Q: The target is a BFN domain-containing protein from Prevotellaceae.

Target sequence: MIKTRLKFYNVSEIVGGMDIGLLVLTDEAMTRQLSITCDKNMVKAFSLRMNHAPGVERLLPEALGRLLRQEGHHFEIHIHSIVDGIYKTLLIDTDTLETVDIRVSDAVLFAQTNDFPIYIEEELMSNQSTPFDAEQPNRLSLPINALSNKMLKMALEKSINIEDYKMAEYLNEELKRRKNKTE

Starting minibinder: MLSERRLRKAAELGRELLEKLGIRPTVKKYGGDTYFLEPTAPEEAFEDDDYSSPAFIRAALLAAFILWLMS

All structures and binding outcomes here are computed predictions, not measurements.

How does the binder fare with E4H and F36T?

A: It scores below the start, which remains the working design. Binder Glu4, in helix 1, has no stable contact to lose, but Phe36, in strand 2, lies against target Gln128, Thr130, Ser141, Leu142 and Pro143. Threonine probably covers too little of that patch, though the mutant has no reliable pose to confirm this.

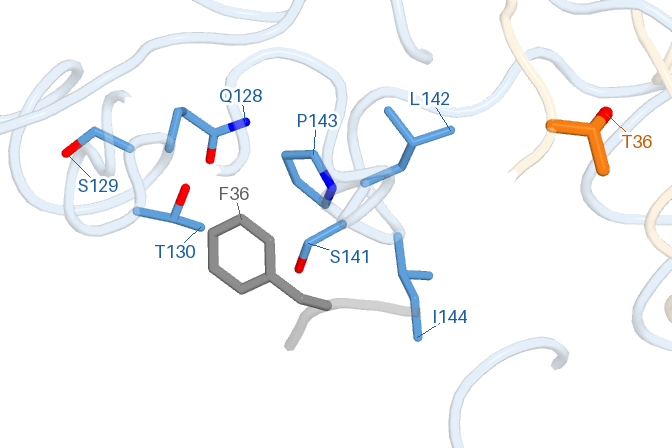
F36T overlaid on the earlier pose near target Gln128, Thr130 and Pro143, with the old side chain gray, the new one orange and target residues blue. In every panel, a dashed line is a polar contact in that particular model; the text counts only contacts that most of the models share.

Q: What about Y35V with S71A?

A: This also scores below the start and is dropped. Binder loop residue Tyr35 pairs its backbone with target Ile144 and rests on Tyr170, while terminal Ser71 hydrogen-bonds to target Lys158. Alanine lacks the hydroxyl for that side-chain bonding, but with the pose uncertain, neither substitution can be singled out.

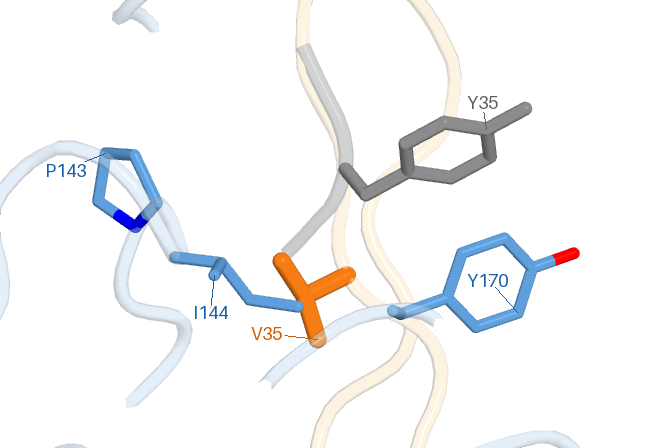
Y35V overlaid on the earlier pose beside target Pro143, Ile144 and Tyr170.

Q: And Y30F with L37R?

A: The pair scores below the start, so neither is kept. Binder Tyr30, in a loop, touches target Thr130 and Pro131, and phenylalanine retains its ring. Leu37, in strand 2, pairs with target Leu142 and contacts Met167. A charge in that nonpolar setting is the likelier problem, although no dependable pose emerges.

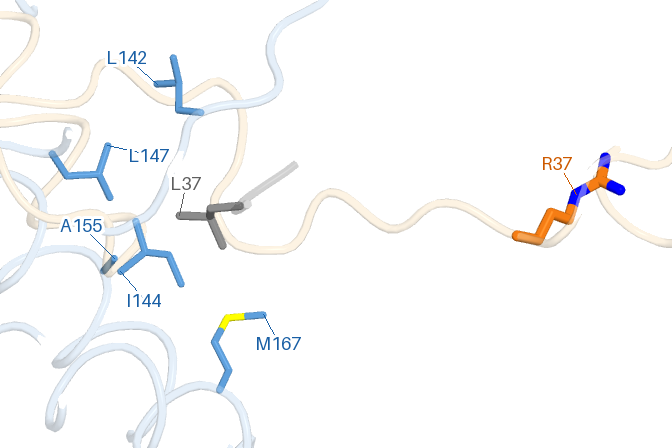
L37R overlaid on the earlier pose near target Leu142, Ile144 and Met167.

Q: What happens with Y35K and R58W?

A: The mutant scores below the start and is set aside. Lysine replaces the ring resting on target Tyr170, and bulky tryptophan replaces binder Arg58, which meets target Gln136 from helix 3. The model cannot place this binder confidently, leaving the cause open.

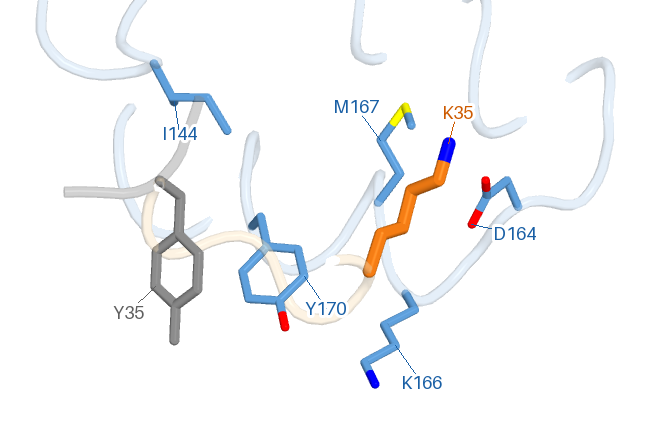
Y35K overlaid on the earlier pose near target Ile144, Lys166 and Tyr170.

Q: How do L18Y and L62F do?

A: They score far above the start and give the new working design. In helix 3, binder Leu62 contacts only target Leu140, whereas Phe62 also reaches Ile14, Ile20, Gly21 and Leu22. The ring appears to fill a hydrophobic pocket more completely. In helix 1, Leu18 has no lasting contact and Tyr18 just grazes target Lys158. Binder Met1, Leu7 and Arg24 gain contacts too. Phe62 looks like the main contributor, but it is not tested alone.

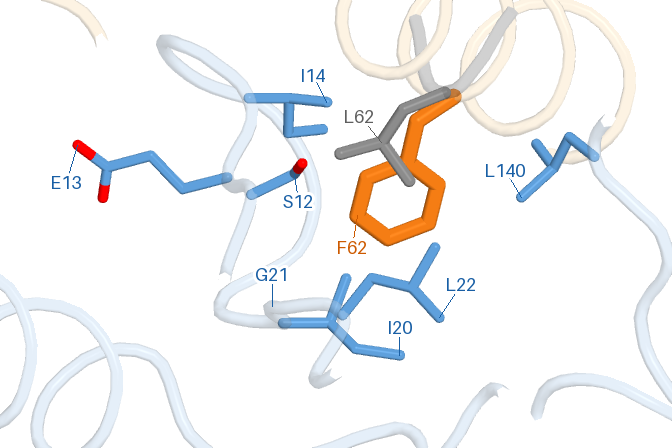
L62F among target Ile14, Ile20, Leu22 and Leu140, with the old binder overlaid on the new pose.

Q: What comes of Y18L with Y30R?

A: It scores far below the working design, so both tyrosines stay. Restoring binder Leu18 removes a marginal contact with target Lys158, and Arg30 puts a flexible, charged chain where a ring lies on target Thr130 and Pro131. Losing that ring may be costly, but the pose is unreliable and Tyr18 could matter more than its contact suggests.

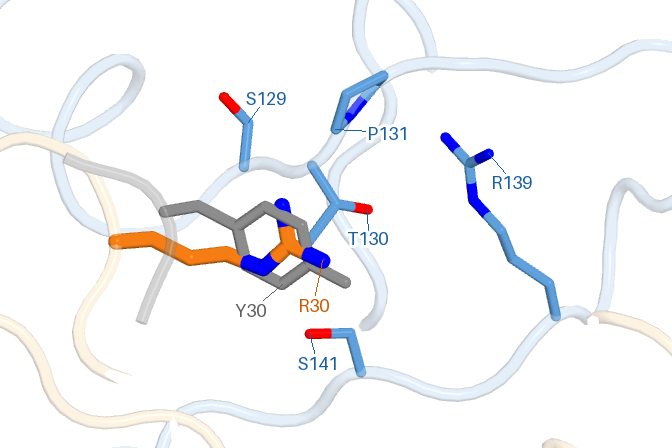
Y30R near target Thr130, Pro131 and Arg139.

Q: What about P54A and L61K, both in helix 3?

A: The mutant scores level with the working design and is not adopted. Binder Ala54 keeps proline's contact with target Pro137 and adds Asn138. Leu61 lies against target Arg139 and Leu140; Lys61 keeps Leu140 and hydrogen-bonds to Asn138. Lysine's hydrocarbon stem probably stands in for leucine while its tip finds polar partners.

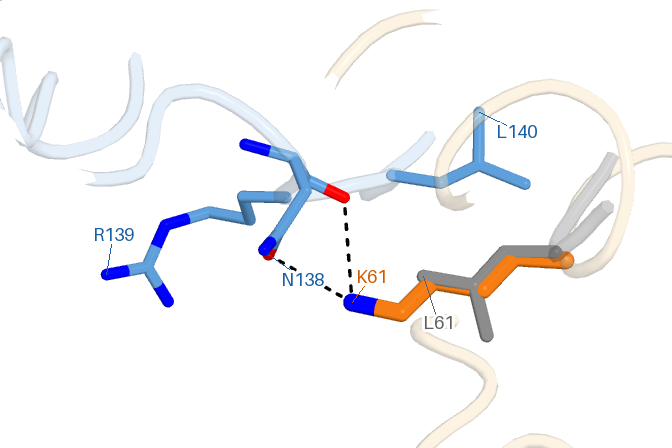
L61K beside target Asn138, Arg139 and Leu140.

Q: And E38K with F62M?

A: That scores far below the working design and is discarded. Binder Glu38, in strand 2, forms a salt bridge with target Arg139 and a hydrogen bond with Ser141, so lysine could turn attraction into repulsion. Met62 gives up the broad ring in the hydrophobic pocket. Either could explain the drop, and there is no trustworthy pose to distinguish them.

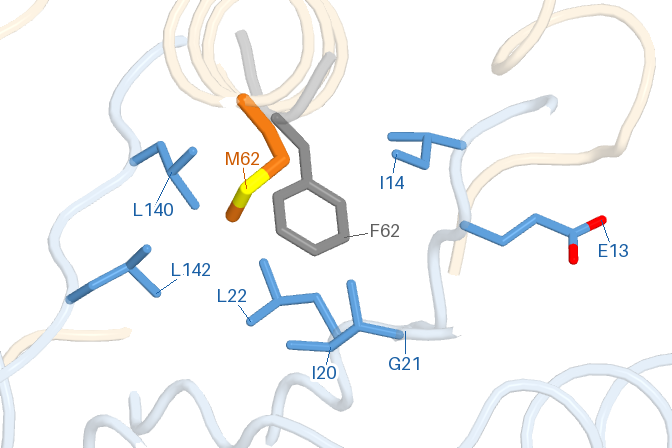
F62M overlaid on the earlier pose among target Ile14, Ile20, Leu22 and Leu140.

Q: How does E38D with R58Y compare?

A: It scores below the working design, which stands. The shorter binder Asp38 still bonds to target Ser141 but loses Arg139. Binder Arg58, which in the working design touches target Leu22 and Val24 and hydrogen-bonds to Gln33, becomes a tyrosine lying along Gln136, Asn138 and Arg139. Binder Met1 and Leu7 also lose contacts. The new interactions apparently do not repay those lost.

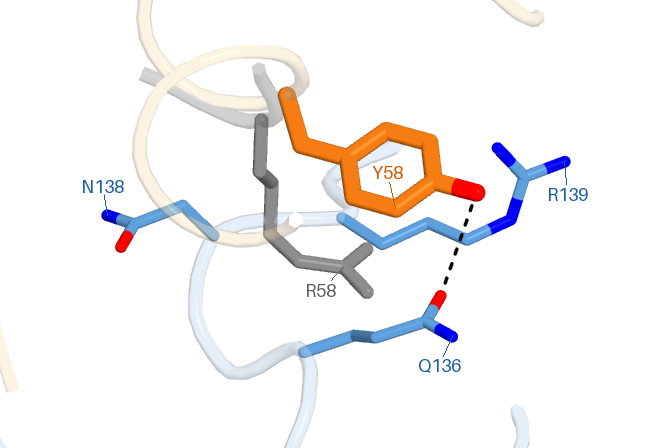
R58Y near target Gln136, Asn138 and Arg139, with the old binder overlaid on the new pose.

Q: What if R58Y comes with E38W instead?

A: This scores far below the working design and is not kept. The previous mutant shares Tyr58, so the steeper fall points to binder Trp38. A large ring system may fit poorly beside target Arg139 and Ser141, where glutamate makes polar bonds, though the pose is too uncertain to show how.

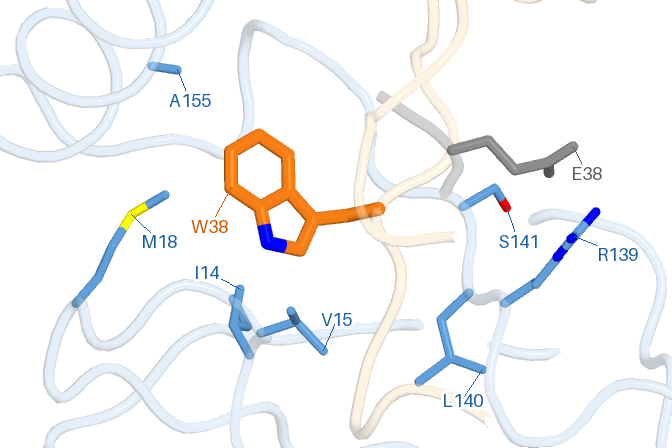
E38W with target Arg139, Leu140 and Ser141.

Q: What do E4R and P39V do?

A: The mutant scores above the working design and takes its place. Binder Arg4 forms a salt bridge with target Glu13, where Glu4 makes no steady contact. In strand 2, Pro39 merely rests against target Leu140, but Val39 makes a backbone hydrogen bond with it. Unlike proline, valine has an amide hydrogen to donate. Binder Ala41 now pairs with target Asn138 as well, so a longer strand pairing plausibly helps, though the two substitutions are not separated.

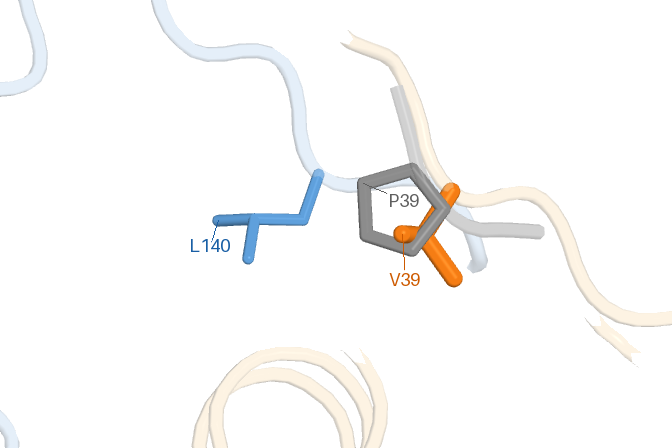
P39V beside target Leu140.

Q: And E43S with P54L?

A: They score about the same as the working design, which is retained. In helix 2, binder Glu43 only brushes target Gln136 and Asn138, and Ser43 only brushes Asn138. Leu54 touches target Pro137 just as proline does. Both positions seem peripheral and tolerant.

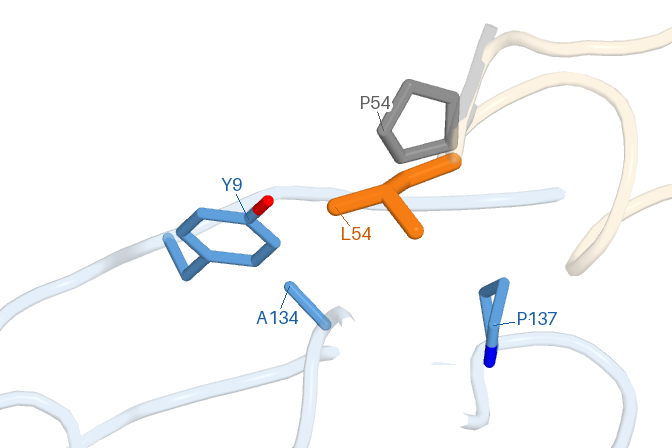
P54L near target Tyr9, Ala134 and Pro137.

Q: How about Y35E with E38T?

A: The mutant scores on a par with the working design and is not carried forward. Binder Glu35 preserves the backbone bond to target Ile144 and the contact with Tyr170. Thr38 loses the salt bridge but still touches target Arg139 and hydrogen-bonds to Ser141, which gains a bond from binder Tyr30. Neither the ring at 35 nor the charge at 38 appears essential here.

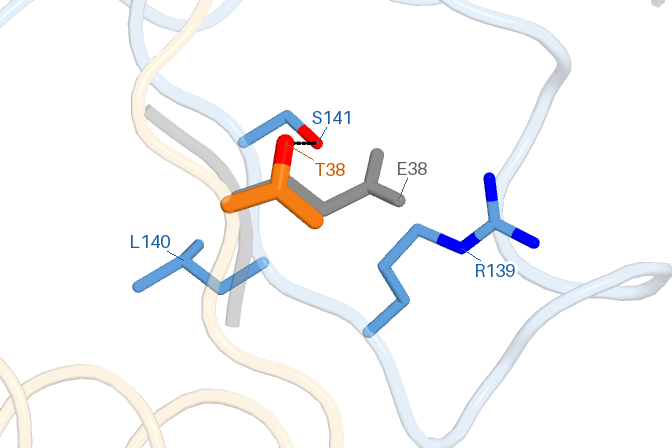
E38T, in the Y35E mutant, beside target Arg139, Leu140 and Ser141.

Q: And Y35P with E38T?

A: Again it scores level, and the working design is unchanged. Binder Thr38 behaves as before. Pro35 touches target Ile144 and Tyr170 and keeps the backbone bond, presumably through its carbonyl. This position seems to contribute mainly its backbone, which hints that the earlier losses with Y35V and Y35K owe something to the accompanying substitutions or the starting background.

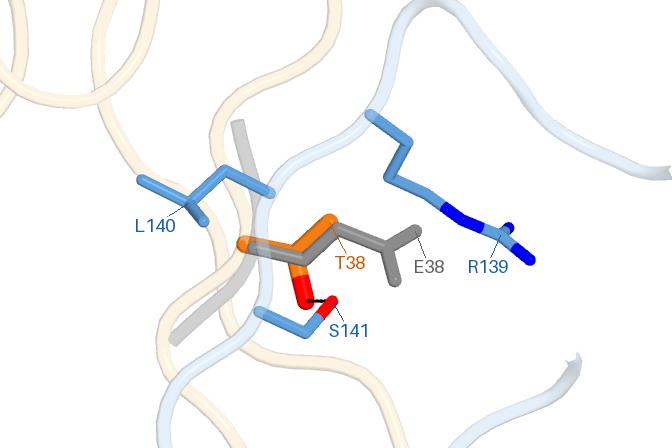
E38T, in the Y35P mutant, beside target Arg139, Leu140 and Ser141.

Q: What is the result of L37E with F62W?

A: It scores far below the working design, so both are dropped. Binder Glu37 still pairs with target Leu142 but loses leucine's contacts with Ile144 and Met167. Trp62 stays in the pocket, trading target Ser12, Glu13 and Gly21 for Leu142 and Met151. Binder Asp33 and Thr34 also lose interactions with target Asn127 and Gln128. A charge on a nonpolar patch, an oversized ring or both may be responsible.

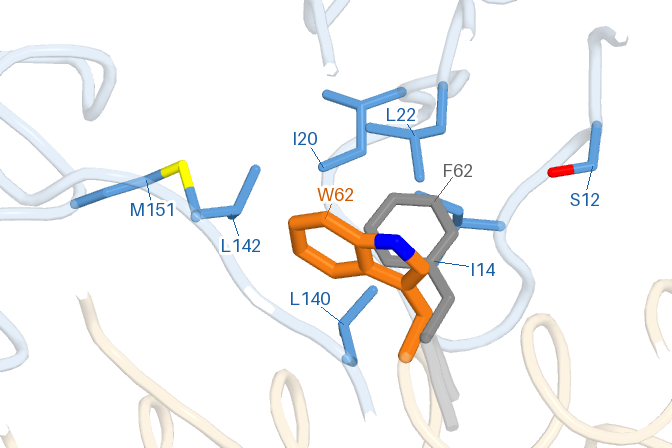
F62W among target Ile14, Ile20, Leu22, Leu140, Leu142 and Met151.

Q: What about R4Q with E38D?

A: This scores about even with the working design and is not taken up. Binder Gln4 loses the salt bridge and only skims target Glu13 and Val15. Asp38 this time keeps both the bridge to target Arg139 and the bond to Ser141. Arg4's bridge therefore seems dispensable, suggesting that Val39 matters more to the earlier gain.

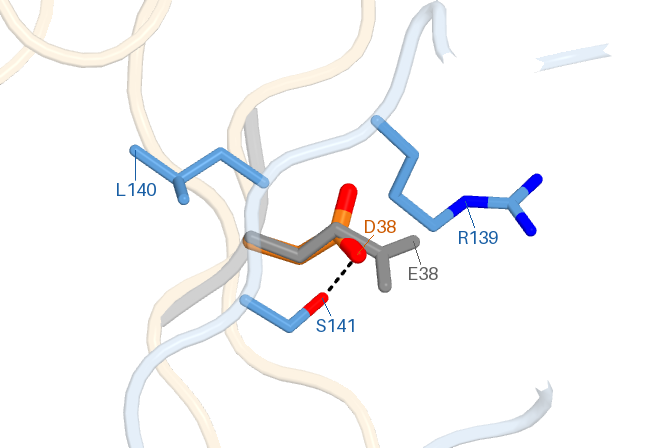
E38D beside target Arg139, Leu140 and Ser141.

Q: Which design is best overall?

A: The one carrying E4R, L18Y, P39V and L62F, which scores far above the start and has a confidently predicted interface.

Final sequence: MLSRRRLRKAAELGRELYEKLGIRPTVKKYGGDTYFLEVTAPEEAFEDDDYSSPAFIRAALFAAFILWLMS

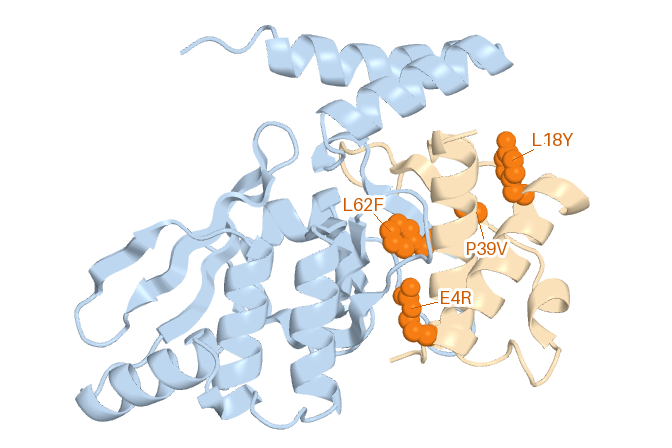
The whole final complex, with the target pale blue, the binder pale orange and side chains that differ from the start as orange spheres.

Q: What does this target want from a binder?

A: The predictions favor extended backbone pairing, with binder positions 35, 37, 39 and 41 bonding to target Ile144, Leu142, Leu140 and Asn138. Along that stretch they favor an aromatic residue at 36, hydrophobic leucine at 37 and valine rather than proline at 39. Position 38 accepts glutamate, aspartate or threonine, each able to hydrogen-bond to target Ser141.

They also favor phenylalanine at binder position 62, in the pocket lined by target Ile14, Ile20, Leu22 and Leu140. Binder Tyr18, Tyr30, Arg58 and Ser71 are worth retaining, as are Trp68 and Leu69 against target Ala155, although those two are never varied. Binder positions 4, 35, 43, 54 and 61 allow some freedom.

The changes to avoid are a charge at 37, lysine or tryptophan at 38, threonine at 36, and methionine or tryptophan at 62. Every substitution comes with a partner, so these preferences remain inferences about predicted binding.